Substitutions in a nanobody designed against human ELP6

The target was human Elongator complex protein 6 (ELP6), a subunit of the tRNA-modifying Elongator complex. The site comprised one face of a helix, the strands beside it and the surrounding loops.

Target sequence: MFVELNNLLNTTPDRAEQGKLTLLCDAKTDGSFLVHHFLSFYLKANCKVCFVALIQSFSHYSIVGQKLGVSLTMARERGQLVFLEGLKSAVDVVFQAQKEPHPLQFLREANAGNLKPLFEFVREALKPVDSGEARWTYPVLLVDDLSVLLSLGMGAVAVLDFIHYCRATVCWELKGNMVVLVHDSGDAEDEENDILLNGLSHQSHLILRAEGLATGFCRDVHGQLRILWRRPSQPAVHRDQSFTYQYKIQDKSVSFFAKGMSPAVL

Starting nanobody: QVQLVESGGGLVQAGGSLRLSCAASGRTFSRYAMAWFRRAPGKEREFVAAISRSGGYTFYTDSVKGRFTISRDHAKNTVSLQMNSLRPEDTAVYYCAADTSGFYLVEPDEYDYWGQGTRVTVSA

The predicted pose of the binder on its target:
Amino acid sequence: MFVELNNLLNTTPDRAEQGKLTLLCDAKTDGSFLVHHFLSFYLKANCKVCFVALIQSFSHYSIVGQKLGVSLTMARERGQLVFLEGLKSAVDVVFQAQKEPHPLQFLREANAGNLKPLFEFVREALKPVDSGEARWTYPVLLVDDLSVLLSLGMGAVAVLDFIHYCRATVCWELKGNMVVLVHDSGDAEDEENDILLNGLSHQSHLILRAEGLATGFCRDVHGQLRILWRRPSQPAVHRDQSFTYQYKIQDKSVSFFAKGMSPAVL
Amino acid sequence: QVQLVESGGGLVQAGGSLRLSCAASGRTFSRYAMAWFRRAPGKEREFVAAISRSGGYTFYTDSVKGRFTISRDHAKNTVSLQMNSLRPEDTAVYYCAADTSGFYLVEPDEYDYWGQGTRVTVSA
Repeated sequence: MFVELNNLLNTTPDRAEQGKLTLLCDAKTDGSFLVHHFLSFYLKANCKVCFVALIQSFSHYSIVGQKLGVSLTMARERGQLVFLEGLKSAVDVVFQAQKEPHPLQFLREANAGNLKPLFEFVREALKPVDSGEARWTYPVLLVDDLSVLLSLGMGAVAVLDFIHYCRATVCWELKGNMVVLVHDSGDAEDEENDILLNGLSHQSHLILRAEGLATGFCRDVHGQLRILWRRPSQPAVHRDQSFTYQYKIQDKSVSFFAKGMSPAVL
Repeated sequence: QVQLVESGGGLVQAGGSLRLSCAASGRTFSRYAMAWFRRAPGKEREFVAAISRSGGYTFYTDSVKGRFTISRDHAKNTVSLQMNSLRPEDTAVYYCAADTSGFYLVEPDEYDYWGQGTRVTVSA
């Protein structure tokens, strides 16, 4: 996890709020460092984690996780991490001779638009243990990324319904957290992307938006992060709050600067 | 860069209707999420309604739901606010705002571009 991001979010693994949906989005840049942050954060918080990785491999996240001080291999072996690897499963799901239920069966042409099996996978992965053992602090769902579902021909409404069912189960019933990544296509004619982004932002308690710089790329500033709080922790104040920082990604850390205070200020 | 010009304000009796319009300059109108804010005398600007870049998503503050309708017309580069069943508490200066964030925002500080405002007065 990135300590400077925790400072901006005023949180640590031992005091994170529960019952929240966090939206991660990026435009003209790669915001995937935010996914790695939250994965390592919740593993260090001793949470039960269900991670739906629709593009990248387990090996990819494991390499980055090691740099951030977590062993994804050990977390999976001890039952803390349930990992669904979309690319690894795609050939088996599409070409399976037997039409057995699968979390990714929406990859089959006949099942396009049906995300119920994926929701059932999430629910099963995060359900409480009947033995009464409080082994994990709370459940967490991560999805990297929901834009893949749109690219596969899902409608934004179907994806929003899936997220609504997950939120009702993971956040409300189980008092856990959710983190989802959506890429902003930047295309005004891409109505499905626009509906998905706005529908998710309505349901989200925290939005982190990573943006590429418009001009003046330099090695000391890699992008801009907007932090939007939809529901502040003070119940008497019901207003959104937003903050903007420039950032630089390093091998094991990310540095943040107030706008106009970066080391490479011109 | 976009310039925004509001019109359609005026004096109306309670229960009446007005339609506000916001004309946007430039070919980049379709890149902006658009919103209406209002400022009552002695109060801060408050969010009224927003519409996404494509027009596929709209959002309203609770006090105007069912009475106000936001829409956009890409051919005319305009955003409109149809205000029905007006009440005295709707009296304010109404502002059009634009942002490139890709989704709706409810805080004034999030919007990069603002119109000069159009006054709406609702008499009892």

All structures and outcomes here were computed, and none was measured. Numbering is sequential along each chain and follows no antibody scheme.

In the starting model, the binder's CDR2 lay along the target helix from Glu191 to His202, while CDR3 reached across to target strand residues Ile207 and Arg209.

Trial 1 introduced p.Phe59Tyr/p.Lys65Glu/p.Leu105Met. Phe59 in CDR2 rested on target His202, framework Lys65 had no lasting contact, and Leu105 in CDR3 grazed target Arg226 and Leu228. In this binder, the set improved predicted binding and became the current lead. Tyr59 stayed on His202, Glu65 remained free, and Met105 settled against Leu228. Flexible methionine may reach that hydrophobic side chain more easily, though its contribution was not isolated.

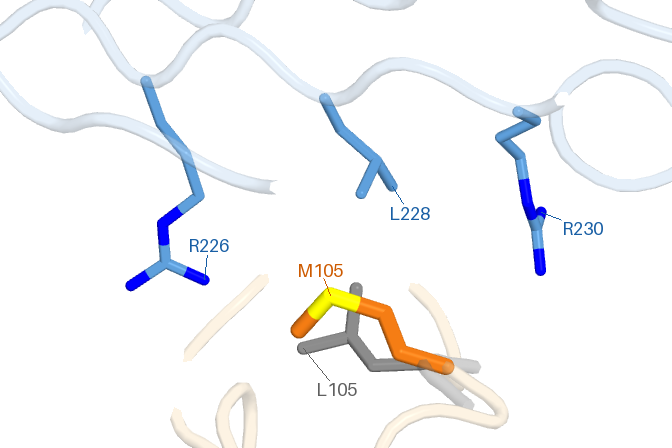
The p.Leu105Met substitution, with the old side chain gray, the new one orange, and target Arg226, Leu228 and Arg230 blue. Here and below, any dashes link polar atoms that lie close in one sampled model; the text goes by what most predictions agree on, which may be fewer bonds.

Trial 2 made p.Ser30Asp/p.Gly55Lys/p.Tyr59His/p.Tyr104Ser. Ser30 in CDR1 and Gly55 in CDR2 brushed target Ala188 and Asp194, respectively. Tyr59 lay on target His202, while Tyr104 in CDR3 hydrogen-bonded to that histidine and, through a backbone bond, to target Asn198. The model said the interface was greatly weakened. No reliable pose emerged; losing both tyrosines around His202 is one plausible cause.

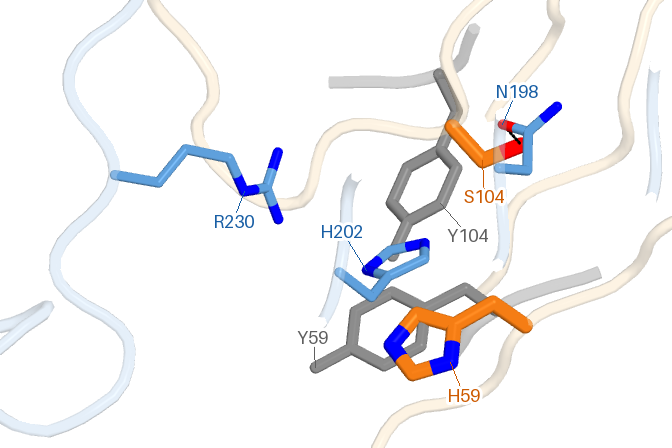
The p.Tyr104Ser/p.Tyr59His substitutions with target Asn198, His202 and Arg230.

Trial 3 tested p.Arg31His/p.Tyr104Leu/p.Asp109Glu/p.Glu110Asn. Arg31 in CDR1 sat near the similarly charged target Lys28, and Tyr104 bridged target Asn198 and His202. Further along CDR3, Asp109 skimmed target Arg239 and Glu110 hydrogen-bonded to target Ser242. Engineered into the current lead, the set probably loosened predicted binding and was dropped. His31 left Lys28 and Glu109 gained a salt bridge to Arg239, but Leu104 kept only the backbone bond and Asn110 lost the Ser242 bond. The lost hydrogen bonds may have outweighed the better charge pairing.

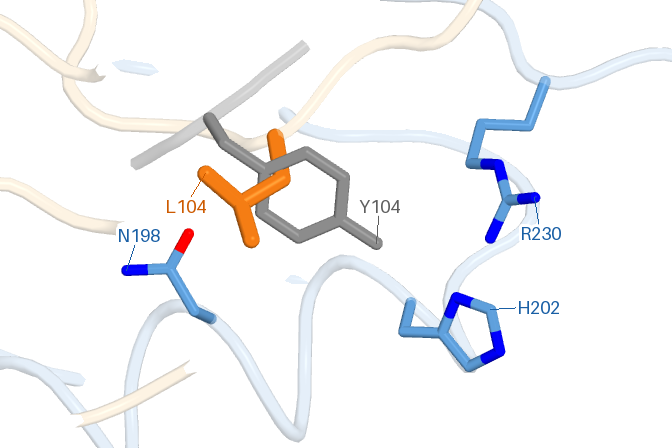
The p.Tyr104Leu substitution with target Asn198, His202 and Arg230.

Trial 4 combined p.Ala33Val/p.Thr100Tyr/p.Val106Thr/p.Glu107Ser. Ala33 in CDR1 had no stable partner. In CDR3, Thr100 grazed target Arg209, Val106 brushed target Arg230 and Asp240, and Glu107 pressed against that same aspartate. Predicted affinity improved, and this became the current lead. Thr106 hydrogen-bonded to Asp240, Ser107 lay against it, and binder Tyr104 gained contact with Arg230; Val33 and Tyr100 added no contacts. Offering the aspartate hydroxyls in place of a competing negative charge is the likeliest explanation, although all four changed together.

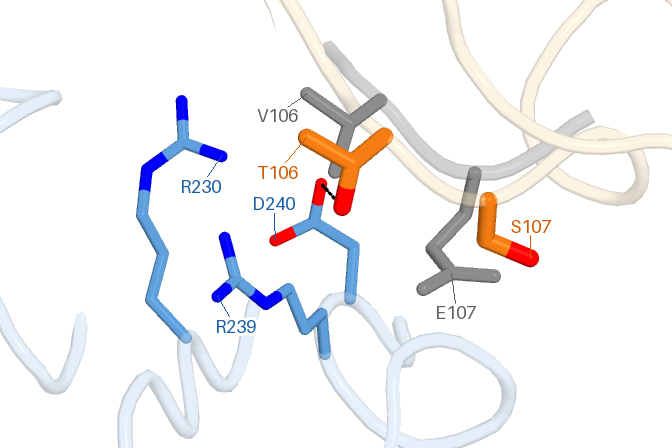
The p.Glu107Ser/p.Val106Thr substitutions with target Arg230, Arg239 and Asp240.

Trial 5 made p.Arg27Phe/p.Tyr59Phe. Arg27 in CDR1 had no persistent contact, and Tyr59 rested on target His202. When introduced into this binder, the pair severely impaired predicted binding. The nanobody could no longer be placed with confidence, which the old contacts do not explain.

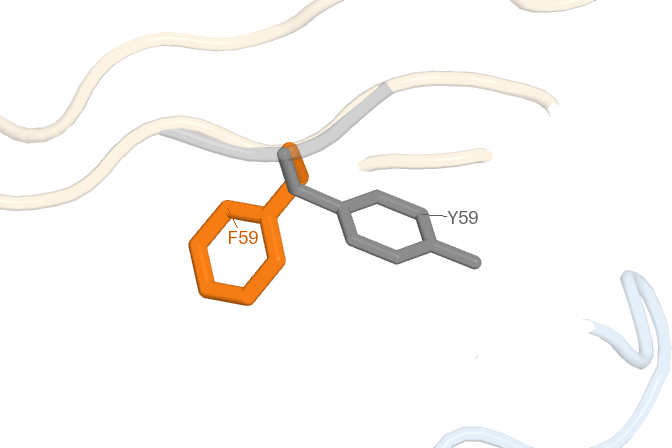
The p.Tyr59Phe substitution, with no target residue near enough to draw.

Trial 6 tested p.Tyr59His/p.Phe103Lys/p.Ser107Lys/p.Glu110Thr. Phe103 in CDR3 nestled among target Leu197, Ser201, Ile207, Arg209 and Leu228. Tyr59 and Ser107 touched target His202 and Asp240, respectively, and Glu110 bonded to target Arg226 and Ser242. The model reported a far weaker interface, with no dependable pose. Lysine at 103 would plausibly be costly in a largely hydrophobic patch beside an arginine, but the other substitutions may have contributed.

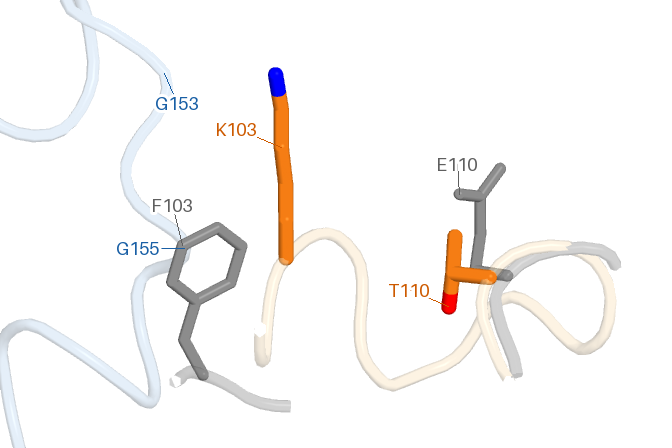
The p.Phe103Lys/p.Glu110Thr substitutions with target Gly153 and Gly155.

Trial 7 introduced p.Ser52Lys/p.Ser107His/p.Glu110His. Ser52 in CDR2 hydrogen-bonded to target Asp194, Ser107 met target Asp240, and Glu110 held target Arg226 and Ser242. Built into the current lead, these sharply loosened modelled binding and left the placement uncertain. Lysine may be too long for the serine's niche despite its complementary charge, and histidine could not replace the glutamate's salt bridge.

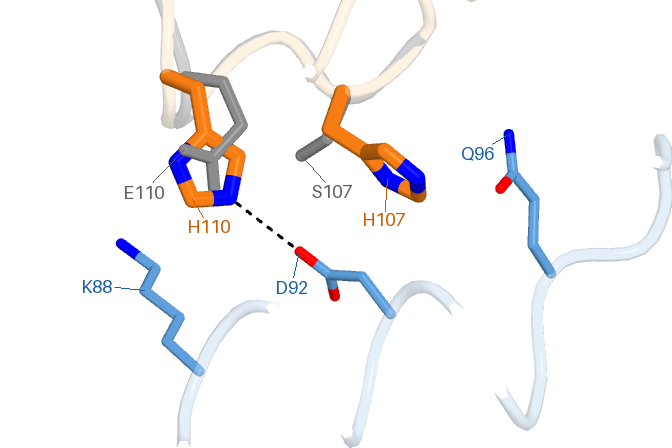
The p.Glu110His/p.Ser107His substitutions with target Lys88, Asp92 and Gln96.

Trial 8 made p.Arg27Phe/p.Tyr59Phe/p.Gly102Ala. Arg27 was free, Tyr59 lay on target His202, and Gly102 in CDR3 made a backbone hydrogen bond to target Asn198. Predicted affinity was greatly reduced, with no credible pose. A methyl group might crowd the loop, but the other two substitutions had already fared as badly without it, so the alanine could not be judged.

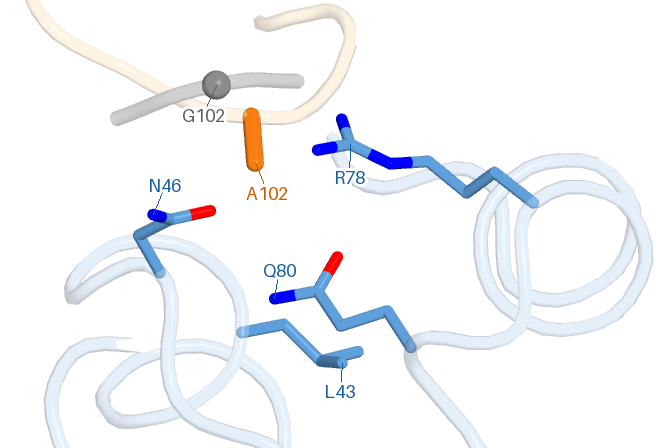
The p.Gly102Ala substitution with target Leu43, Asn46, Arg78 and Gln80.

Trial 9 tested p.Arg31Tyr/p.Tyr59Phe. In the current lead, Arg31 had no regular partner and Tyr59 touched target His202. The pair had essentially no effect on predicted binding and was not kept. Tyr31 grazed target Gly186, Phe59 stayed on His202, and binder framework Glu44 gained a salt bridge to target Arg239. The ring at 59 therefore seemed to matter more than its hydroxyl.

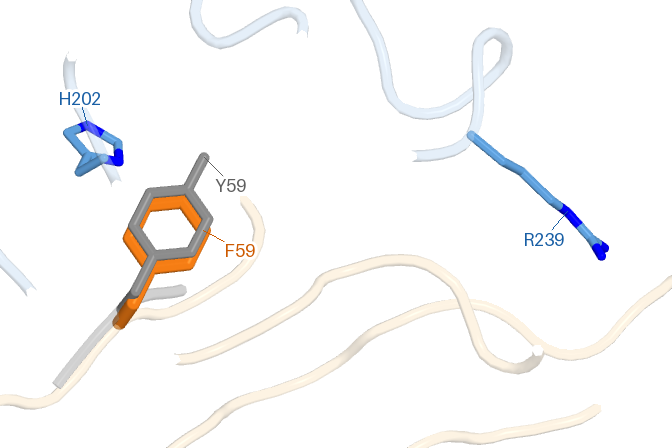
The p.Tyr59Phe substitution with target His202 and Arg239.

Trial 10 combined p.Arg27Phe/p.Ser30Arg/p.Tyr59Phe/p.Tyr100Thr/p.Phe103Tyr. Arg27 was free, Ser30 and Tyr100 skimmed target Ala188 and Arg209, respectively, Tyr59 met target His202, and Phe103 occupied the hydrophobic patch. The model said the interface was strengthened, and this became the current lead. Arg30 now leaned on Ala188, binder Glu44 paired with target Arg239, and the other substituted positions kept their contacts. Arginine's reach may have helped, and Tyr103 may suit a patch with a polar rim, but neither was isolated. Both substitutions from trial 5 were present, so their effect apparently depended on the surrounding sequence.

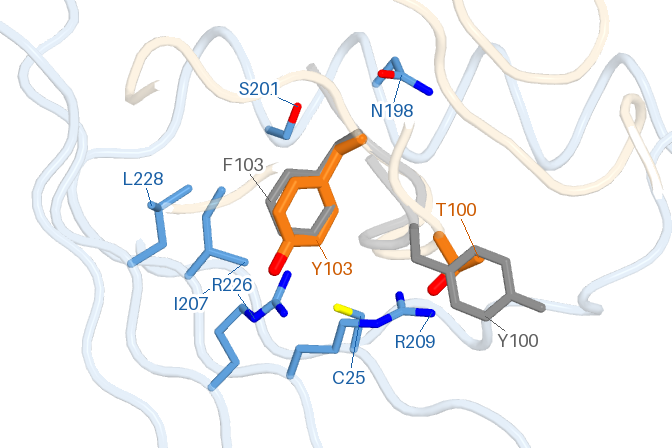
The p.Phe103Tyr/p.Tyr100Thr substitutions with target residues including Ser201, Ile207, Arg209 and Leu228.

Trial 11 made p.Thr100Arg/p.Ser101Glu/p.Asp109Ser in CDR3. Thr100 brushed target Arg209, Ser101 made a backbone hydrogen bond to it, and Asp109 had no lasting contact. Engineered into the current lead, the set drastically loosened predicted binding, and no pose was trustworthy. Glutamate near an arginine looks attractive, but the larger side chains may have disturbed the backbone contact.

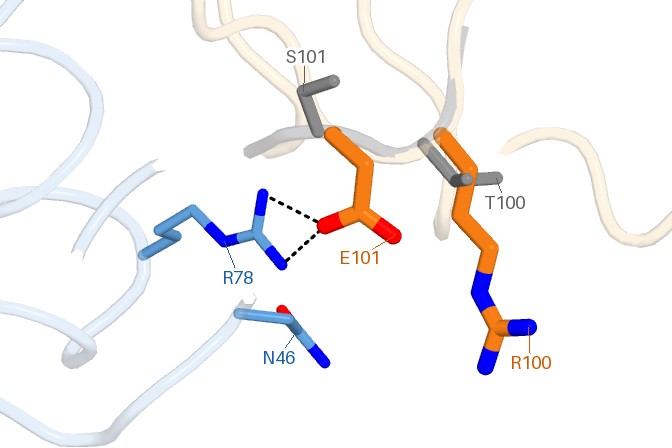
The p.Ser101Glu/p.Thr100Arg substitutions with target Asn46 and Arg78.

Trial 12 tested p.Thr100Arg/p.Asp109Ser, again replacing the threonine beside target Arg209 and the unengaged aspartate. Predicted affinity was probably reduced, and the current lead stood. Neither new residue held a contact, and binder Pro108 came away from target Arg239, perhaps through a shift in the loop. The pose survived, suggesting that Glu101 had caused the additional damage in trial 11.

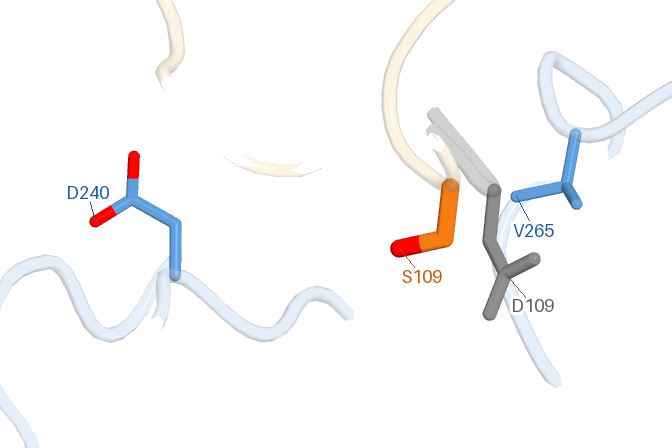
The p.Asp109Ser substitution with target Asp240 and Val265.

Trial 13 introduced p.Tyr57Leu in CDR2, where the tyrosine lay over target Asn198 and Gly199. It left predicted binding about the same and was not carried forward. Leu57 met target Ile195 and Asn198, and among other shifts, binder Arg30 exchanged target Ala188 for a salt bridge to target Glu189. This stretch of helix apparently accepted aliphatic as well as aromatic packing.

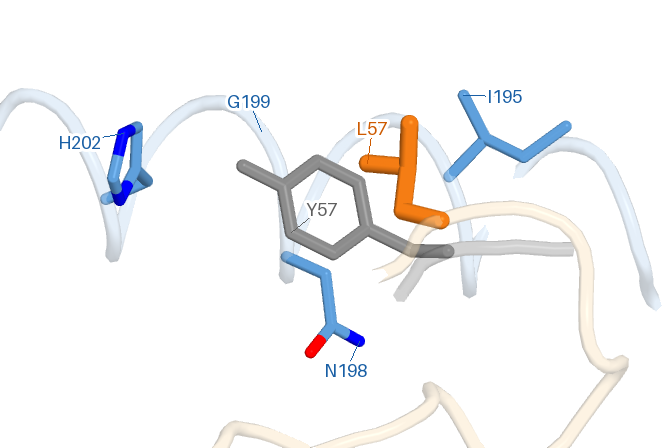
The p.Tyr57Leu substitution with target Ile195, Asn198, Gly199 and His202.

Trial 14 made p.Arg31Asn/p.Thr100Arg/p.Asp109Ser. Arg31 sat near target Lys28, Thr100 grazed target Arg209, and Asp109 was free. The model indicated a much weaker interface and could not settle on a pose. Comparison with trial 12 implicates Asn31 in this background, but the contacts do not explain why, since it should have relieved a repulsion.

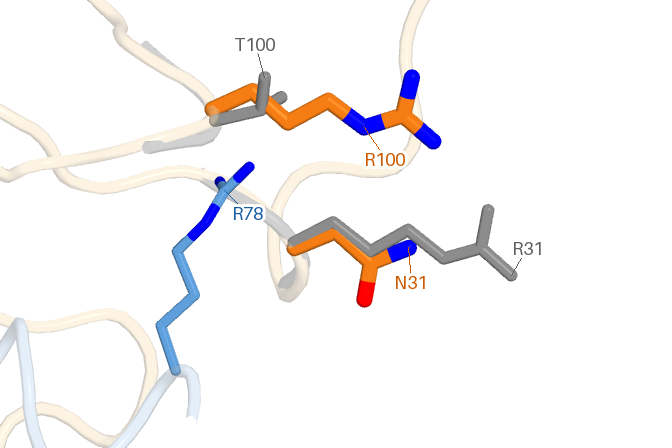
The p.Thr100Arg/p.Arg31Asn substitutions with target Arg78.

The best design came from trial 10 and carried p.Arg27Phe/p.Ser30Arg/p.Ala33Val/p.Lys65Glu/p.Phe103Tyr/p.Leu105Met/p.Val106Thr/p.Glu107Ser, with positions 59 and 100 back at their original residues. It was predicted to be far better than the start, with moderate confidence in its interface.

Final nanobody: QVQLVESGGGLVQAGGSLRLSCAASGFTFRRYVMAWFRRAPGKEREFVAAISRSGGYTFYTDSVEGRFTISRDHAKNTVSLQMNSLRPEDTAVYYCAADTSGYYMTSPDEYDYWGQGTRVTVSA

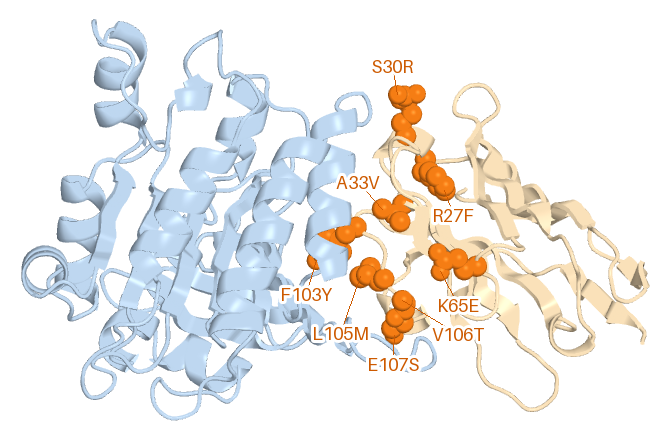
The final complex, with the target pale blue, the binder pale orange, and side chains that differ from the start as orange spheres.

Against ELP6, the predictions favored an interface carried by CDR2 and CDR3. At its center were an aromatic ring at binder position 103, against target Leu197, Ile207 and Leu228, and binder Tyr104, bonding to target Asn198 and His202, with binder Met105 alongside. On the target helix, binder position 59 accepted phenylalanine or tyrosine, and 57 tyrosine or leucine.

Around that core, the favored designs met target aspartates with small hydroxyl side chains: binder Ser52 and Ser54 at Asp194, and binder Thr106 at Asp240, next to a neutral Ser107. They also kept binder Arg53 paired with target Asp184 and Asp194, binder Glu110 on target Ser242, and the backbone bonds of binder Ser101 and Gly102.

The predictions disfavored sets that put charge at binder positions 52, 100, 101 or 103, removed the ring at 104, or replaced Glu110. Most of those substitutions came in groups, so each warning is an inference that may change with the surrounding sequence.